Our target is a bacterial protein of the MoaD/ThiS family, and our binder is a helical miniprotein of 85 residues.

Here is the target sequence: MPEPQAAPTIAVRLTLFADLRRFESKGSNGPRTFAMSPGATVADLVAEAGVSPTEDVTVGLNGERATLDTALSEGDDVVLFSQMEGG

And here is the starting binder: SSKRIRNILFVAFVGARTPKQMRELLREMGFSKKAADRIAERWLKAKRKGISPSETSKELARLYEKYGGDLDKALRALDDYIRNQ

This is the structural model for those sequences.
């Protein structure tokens, strides 16, 4: 018997490094998988993960440089880091 | 997982500004002290030879995958790559 199909989402993996690890959930210490709406961007993922939108982040998406405006796809791997230092 | 290793190496190679930062970032990403030191050496060597950090990271990731996660083999092959640029 087939199960009802859930609303479409995409699965995206996120890893936070360096100073951004202060936004990790307590008890979580590695890649997290997020269910995002189709069409979600890196900025949406950052917000879902609880990272302040004012952080100056370096974004890696599947081994390439990306930006906060970059759209996400099923199976994407996102790595973020930020260094706290004077401007 | 192959996306993850490529992504981790990319962020480290393009984001680090000093060998010390590189080693620290690699340690945070799960590399041993020995591995972090060895990767940072090649990162710096490639930069001094004018090879872009993103290009070097992609080649190391490719070699790491090619050799089934054998970092020793990957780094020896990376040395050849850097030398021949």
């Amino acid at each position: 018997m087939p199960e009802p199909q859930a609303a479409p989402t995409i699965a995206v993996r996120l890893t936070l490094f360096a100073d951004l690890r202060r936004f990790e959930s307590k008890g979580s210490n590695g890649p997290r998988t997020f269910a995002m709406s189709p069409g979600a961007t890196v900025a949406d993922l950052v917000a879902e993960a609880g990272v302040s939108p004012t952080e100056d982040v370096t974004v890696g998406l599947n081994g390439e440089r990306a930006t906060l405006d970059t759209a996400l796809s099923e199976g994407d791997d996102v790595v973020l880091f930020s260094q706290m230092e004077g401007g | 997982s192959s996306k993850r290793i490529r992504n981790i190496l990319f962020v480290a190679f393009v984001g680090a500004r000093t060998p010390k930062q590189m080693r620290e970032l690699l340690r945070e990403m799960g590399f041993s002290k020995k591995a972090a030191d060895r990767i940072a050496e090649r990162w710096l060597k490639a930069k001094r030879k004018g090879i872009s950090p993103s290009e070097t990271s992609k080649e190391l990731a490719r070699l790491y995958e090619k050799y089934g996660g054998d970092l020793d083999k990957a780094l020896r092959a990376l040395d050849d790559y850097i030398r021949n640029q």

The site lies across the target's strands, where Phe17, Val79 and Phe81 offer a hydrophobic surface, bordered by a polar loop from Asn62 to Arg65 and by the C-terminal tail. The binder lays its first helix over these strands. We are looking throughout at modeled complexes, so structures and outcomes alike are predictions, not measurements. Each variant is made from, and compared with, the best design so far, which we call the reference.

## Variant 1: M22Q

We begin with M22Q, in the binder's second helix, and it is predicted to bind far more tightly. Neither methionine nor glutamine keeps a contact with the target, so nothing local explains the gain. Elsewhere, binder Phe10 picks up target Phe81, binder Arg6 meets target Asn62, and binder Asn7 trades hydrogen bonds to the target backbone at Gly60 and Leu61 for bonding at Asn62. We carry M22Q forward.

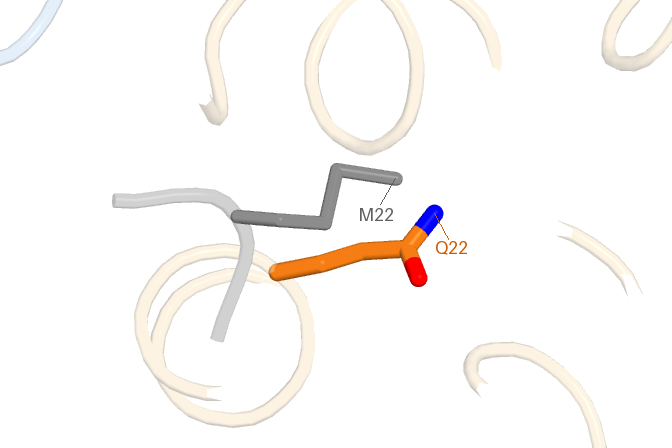
M22Q has no target residue near enough to draw; in these close-ups, old side chains are gray, new ones orange and target residues blue. Throughout, dashed lines are the polar contacts of just the one model drawn; only those that persist from model to model count as bonds in the text.

## Variant 2: R6Q/K58R

The pair R6Q/K58R comes out behind in the prediction. Binder Arg6 rests against target Asn62, which glutamine only grazes. In the fourth helix, binder Arg58 makes a salt bridge to target Glu64, where lysine simply packed. The loss may outweigh the gain, but we cannot separate them.

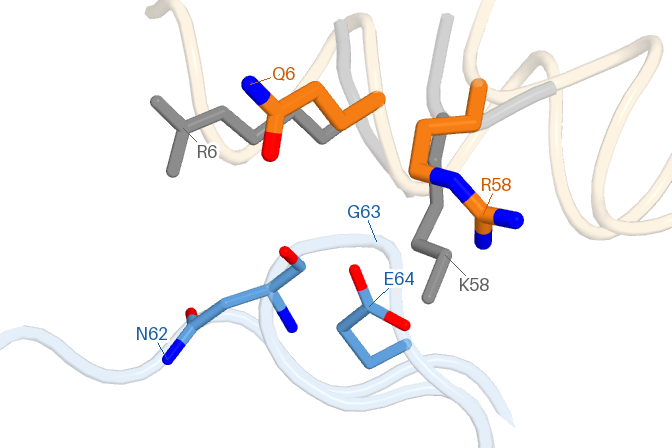
R6Q/K58R with target Asn62, Gly63 and Glu64.

## Variant 3: V14K/G15V

V14K/G15V is computed to be strongly unfavorable, and the binder cannot be placed reliably. In the reference, binder Val14 covers target Phe81, while the backbone at binder positions 14 and 15 hydrogen-bonds to target Gln83 and Met84. A charge beside the ring, or added bulk beside the tail, could spoil that close approach.

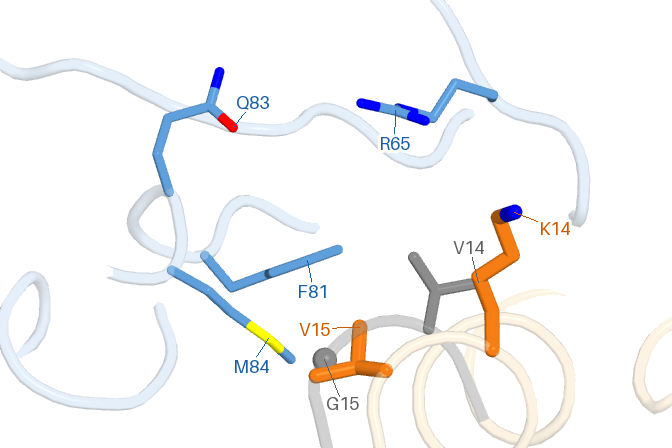
V14K/G15V with target Phe81, Gln83 and Met84.

## Variant 4: F10A/K58Y

With F10A/K58Y, predicted binding is much weaker. The ring of binder Phe10 normally lies against target Gly60, Gly63, Glu64, Arg65 and Phe81, and binder Lys58 leans on target Glu64. Alanine would leave most of the ring's space empty, a plausible cause, though Tyr58 may contribute and we have no dependable complex to inspect.

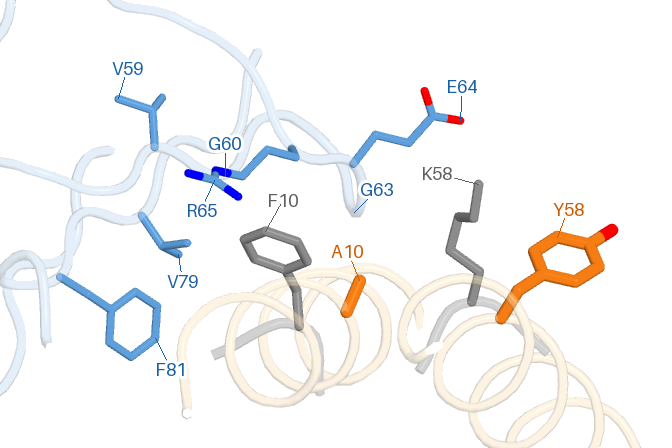
F10A/K58Y with target Gly60, Glu64, Arg65 and Phe81.

## Variant 5: K20R

K20R is computed to be about neutral. It preserves the charge at a second-helix position where neither side chain engages the target. Binder Arg6 slips off target Asn62 at no evident cost, and we keep the reference.

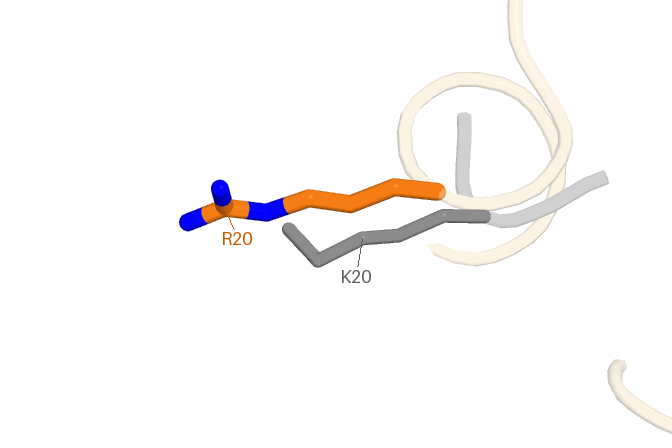
K20R, with no target residue close enough to show.

## Variant 6: N7M

Next, N7M falls far behind in the prediction, with no trustworthy binding arrangement. Binder Asn7, in the first helix, hydrogen-bonds to the target backbone at Asn62, Gly63 and Asp77, and to the Asp77 side chain. Its amide both donates and accepts hydrogen bonds, so methionine probably leaves those target groups without partners.

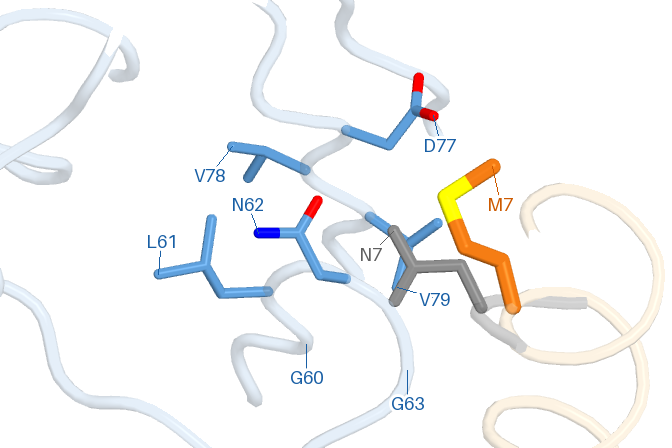
N7M with target Asn62, Gly63, Asp77 and Val79.

## Variant 7: N7Q/V11M

N7Q/V11M is predicted to bind far more weakly, and its placement is uncertain. Glutamine extends the amide of binder Asn7 by one carbon. Methionine replaces compact binder Val11, which sits on target Phe17, Val79 and Phe81. Either longer side chain might disturb the seating of the helix.

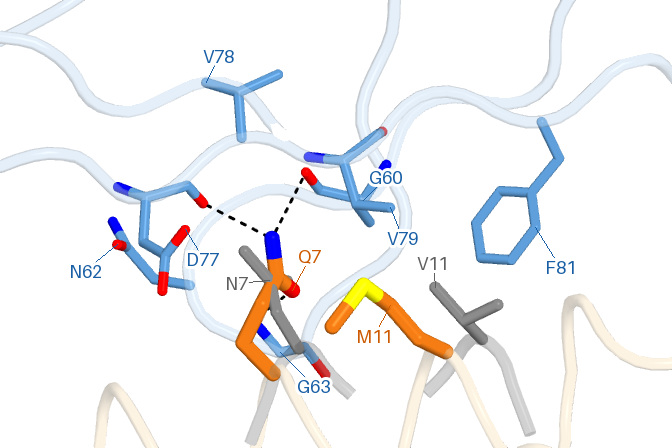
N7Q/V11M with target Asn62, Asp77, Val79 and Phe81.

## Variant 8: V11W

V11W comes out roughly level in the prediction. Tryptophan keeps valine's contacts with target Phe17 and Phe81 but gives up Val79. This hydrophobic patch apparently accommodates a large ring without rewarding it, so valine stays.

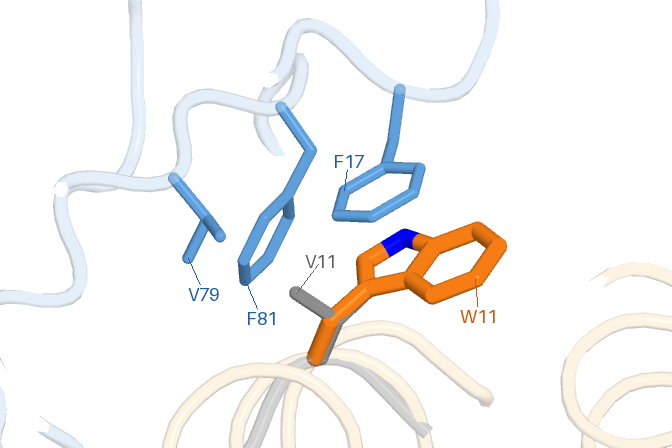
V11W with target Phe17, Val79 and Phe81.

## Variant 9: S54E

In the fourth helix, S54E is computed to be favorable. Serine has no lasting contact with the target, whereas the longer, negatively charged glutamate forms a salt bridge with target Arg65, a likely source of the gain. Binder Arg6 also switches from packing against target Asn62 to bonding with its backbone. The reference now carries M22Q/S54E.

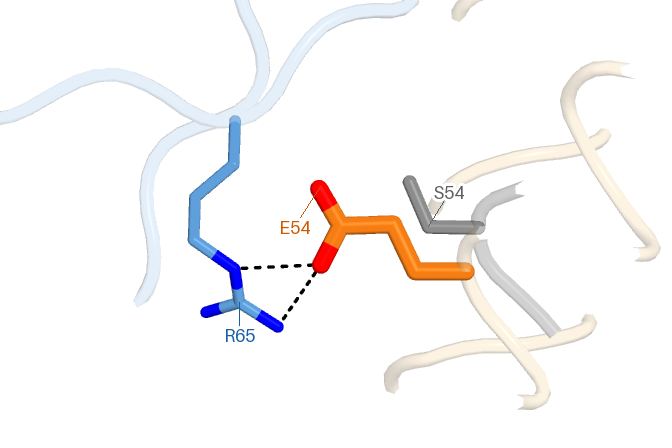
S54E with target Arg65.

## Variant 10: N7I/R17E

N7I/R17E comes out far behind in the prediction. Binder Ile7 touches target Asn62 and Asp77 but cannot supply asparagine's hydrogen bonds. Binder Arg17, in the loop after the first helix, lies along target Gln83, Met84 and Glu85, while glutamate hardly reaches Gln83. The binder shifts, and its Val14 leaves target Phe81. Both mutations may share the blame.

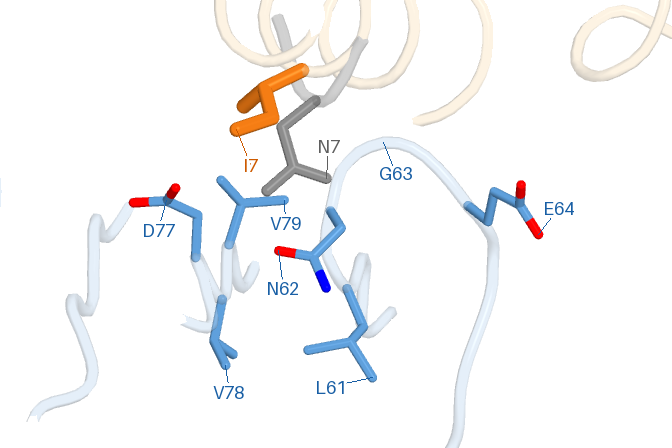
The N7I mutation with target Asn62, Gly63 and Asp77.

## Variant 11: N7Q

On its own, N7Q is predicted to bind more weakly. Glutamine still bonds to the target backbone at Gly63 and Asp77, but takes Gly60 in place of Asn62. Since the amide is retained, we can infer that its reach matters too.

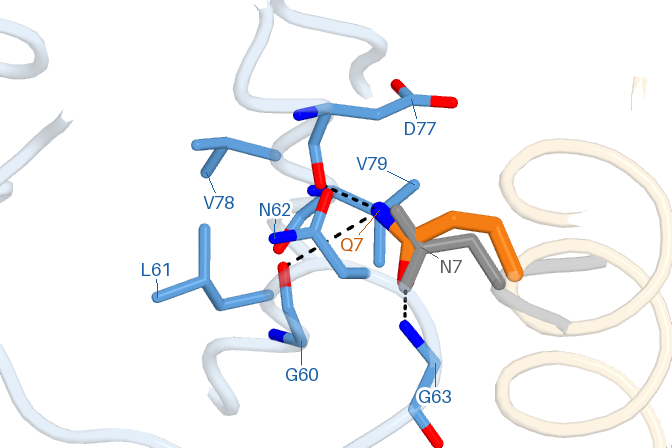
N7Q with target Gly60, Asn62, Gly63 and Asp77.

## Variant 12: N7T

N7T is computed to be unfavorable. Threonine hydrogen-bonds to the side chain of target Asp77 and touches Val79, but asparagine's bonds to the target backbone vanish. A short hydroxyl side chain seems unable to span that space. The salt bridge from binder Lys58 to target Glu64 also goes.

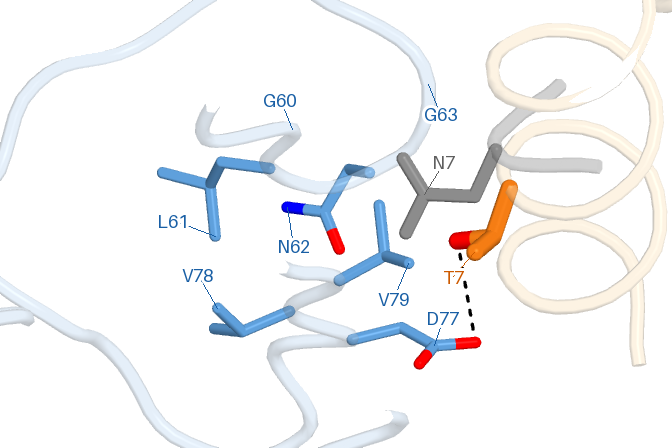
N7T with target Asn62, Asp77 and Val79.

## Variant 13: F10Y

F10Y trails the reference in the prediction. Tyrosine touches the same target residues as phenylalanine, yet binder Glu54 loses its salt bridge to target Arg65. Perhaps the added hydroxyl disturbs that arginine, which lies against the ring.

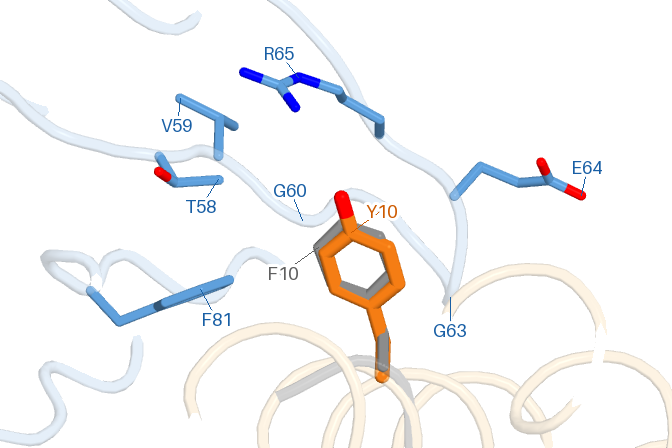
F10Y with target Gly60, Glu64, Arg65 and Phe81.

## Variant 14: R4D

The charge reversal R4D is predicted to weaken binding. Binder Arg4, early in the first helix, sits near another positive charge, target Arg13. Aspartate turns that into a salt bridge, but lands near negative target Asp77, apparently exchanging one repulsion for another. Binder Arg6 also loses its hydrogen bond to the target, and binder Lys58 its salt bridge.

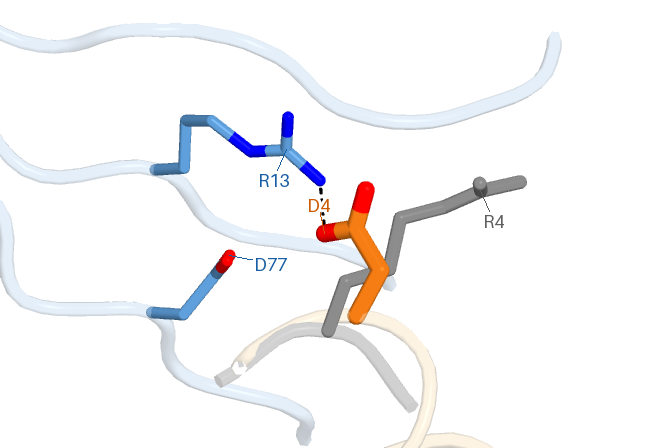
R4D with target Arg13 and Asp77.

## Variant 15: N7E/F10I

N7E/F10I is computed to be highly unfavorable, and no convincing complex emerges. Glutamate cannot donate hydrogen bonds as binder Asn7 does, and would bring negative charge toward target Asp77. Isoleucine lacks the flat face that binder Phe10 presents to the target loop. Either could account for the result.

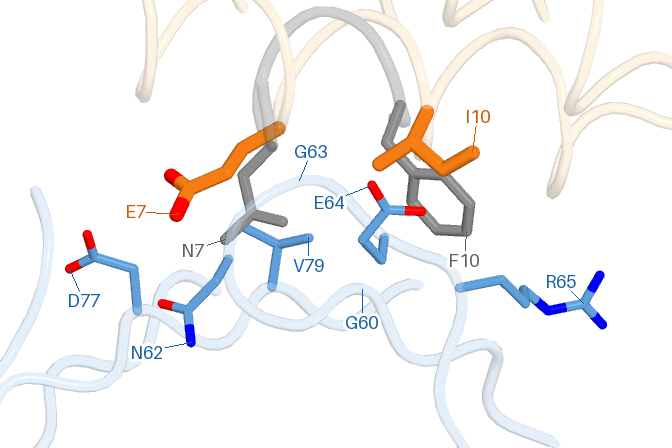
N7E/F10I with target Asn62, Gly63, Arg65 and Asp77.

## Variant 16: I8L/E24Q

I8L/E24Q comes out ahead in the prediction. Binder Leu8 settles against target Phe17, where isoleucine has no consistent contact in the reference. In the second helix, binder Gln24 just brushes target Met84, whereas glutamate stayed clear. Leucine's different branching may suit the ring better, but neither mutation is tested alone. Both join the reference.

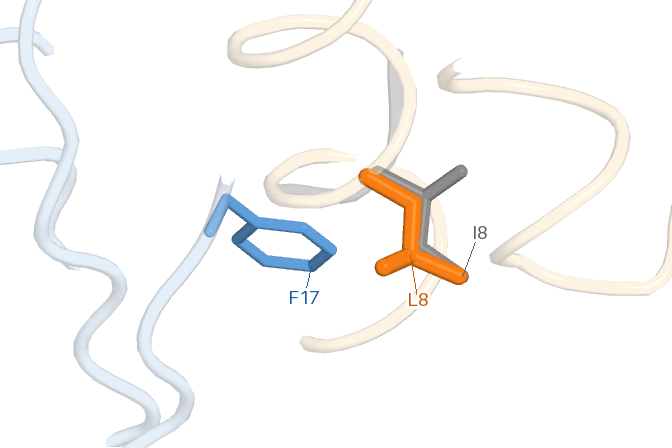
The I8L mutation with target Phe17.

## Variant 17: E28D

E28D leaves predicted binding essentially unchanged. Binder Glu28, in the second helix, forms a salt bridge with target Arg21 that the shorter aspartate loses. That pairing seems to contribute little, though with nothing gained we retain glutamate.

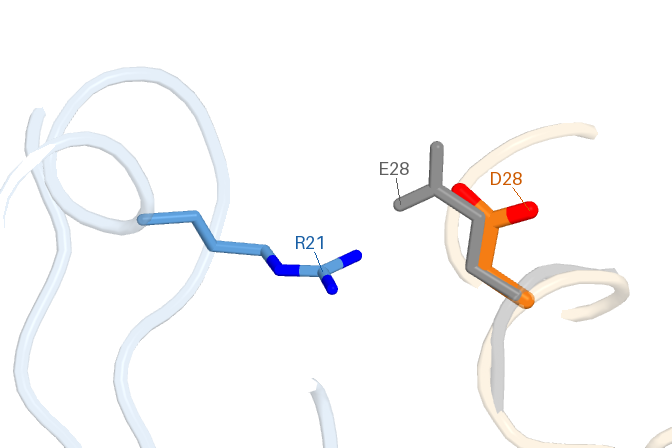
E28D with target Arg21.

## Variant 18: R17S

R17S is predicted to bind about as tightly as the reference, and is not adopted. Serine gives up arginine's packing against target Gln83 but preserves the hydrogen bonds to Gln83 and the Met84 backbone. Those bonds may matter more here than length or positive charge.

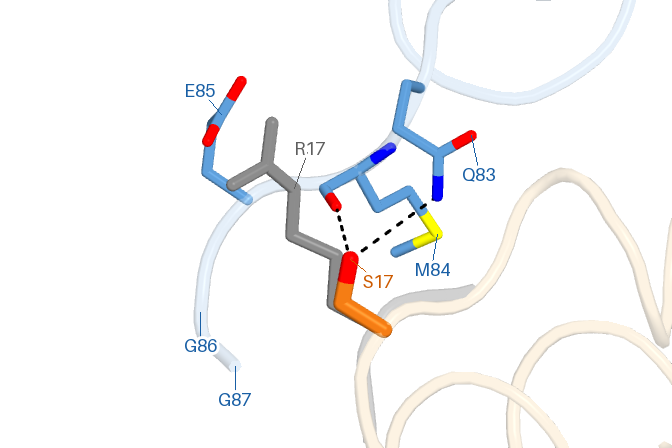
R17S with the target tail from Gln83 to Gly87.

## Variant 19: N7M

N7M, now on the updated reference, is computed to be strongly unfavorable. Methionine keeps only the contact with target Val79, and all of asparagine's hydrogen bonds disappear. Hydrophobic contact appears to be a poor substitute for them.

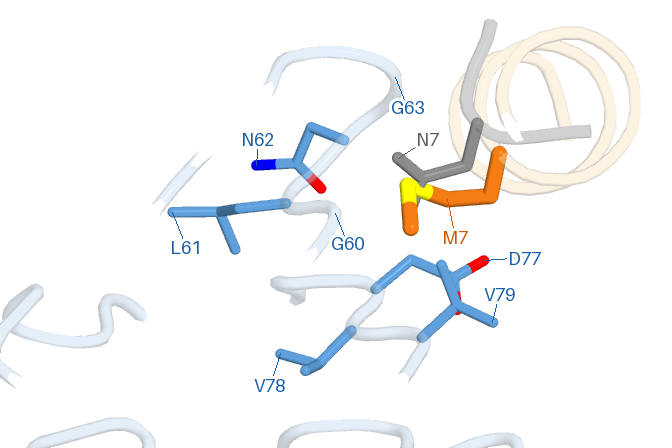
N7M with target Asn62, Gly63, Asp77 and Val79.

## The resulting design

Our best design carries I8L/M22Q/E24Q/S54E. It is predicted to bind far more tightly than the start, with a confidently modeled interface.

Here is its sequence: SSKRIRNLLFVAFVGARTPKQQRQLLREMGFSKKAADRIAERWLKAKRKGISPEETSKELARLYEKYGGDLDKALRALDDYIRNQ

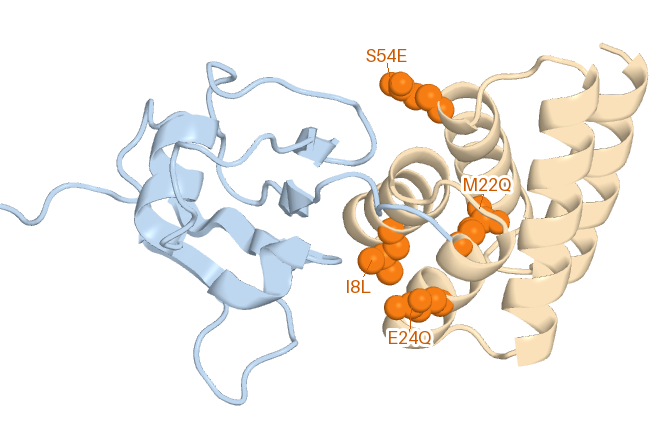
The final complex, with the target pale blue, the binder pale orange and side chains that differ from the start as orange spheres.

So what does this target want? Most clearly, the predictions favor asparagine at binder position 7, a short amide that bonds to the target backbone at Asn62, Gly63 and Asp77. Around it, they favor phenylalanine at binder position 10 and hydrophobic side chains at 8, 11 and 14, covering target Phe17, Val79 and Phe81. Glycine at binder position 15 lies against the target's tail, although the evidence for 8, 14 and 15 comes from paired mutations.

At the edges, the predictions favor glutamate at binder position 54, facing target Arg65, and accept arginine or serine at binder position 17. They also strongly favor glutamine over methionine at binder position 22, for reasons no direct contact reveals. In the binder, they argue against replacing Asn7, adding a hydroxyl to Phe10 or putting aspartate at position 4, and probably against removing the ring at 10 or bringing charge and bulk to 14 and 15. A new salt bridge is no guarantee of a better prediction, so look at the neighboring charges and at what the mutation gives up.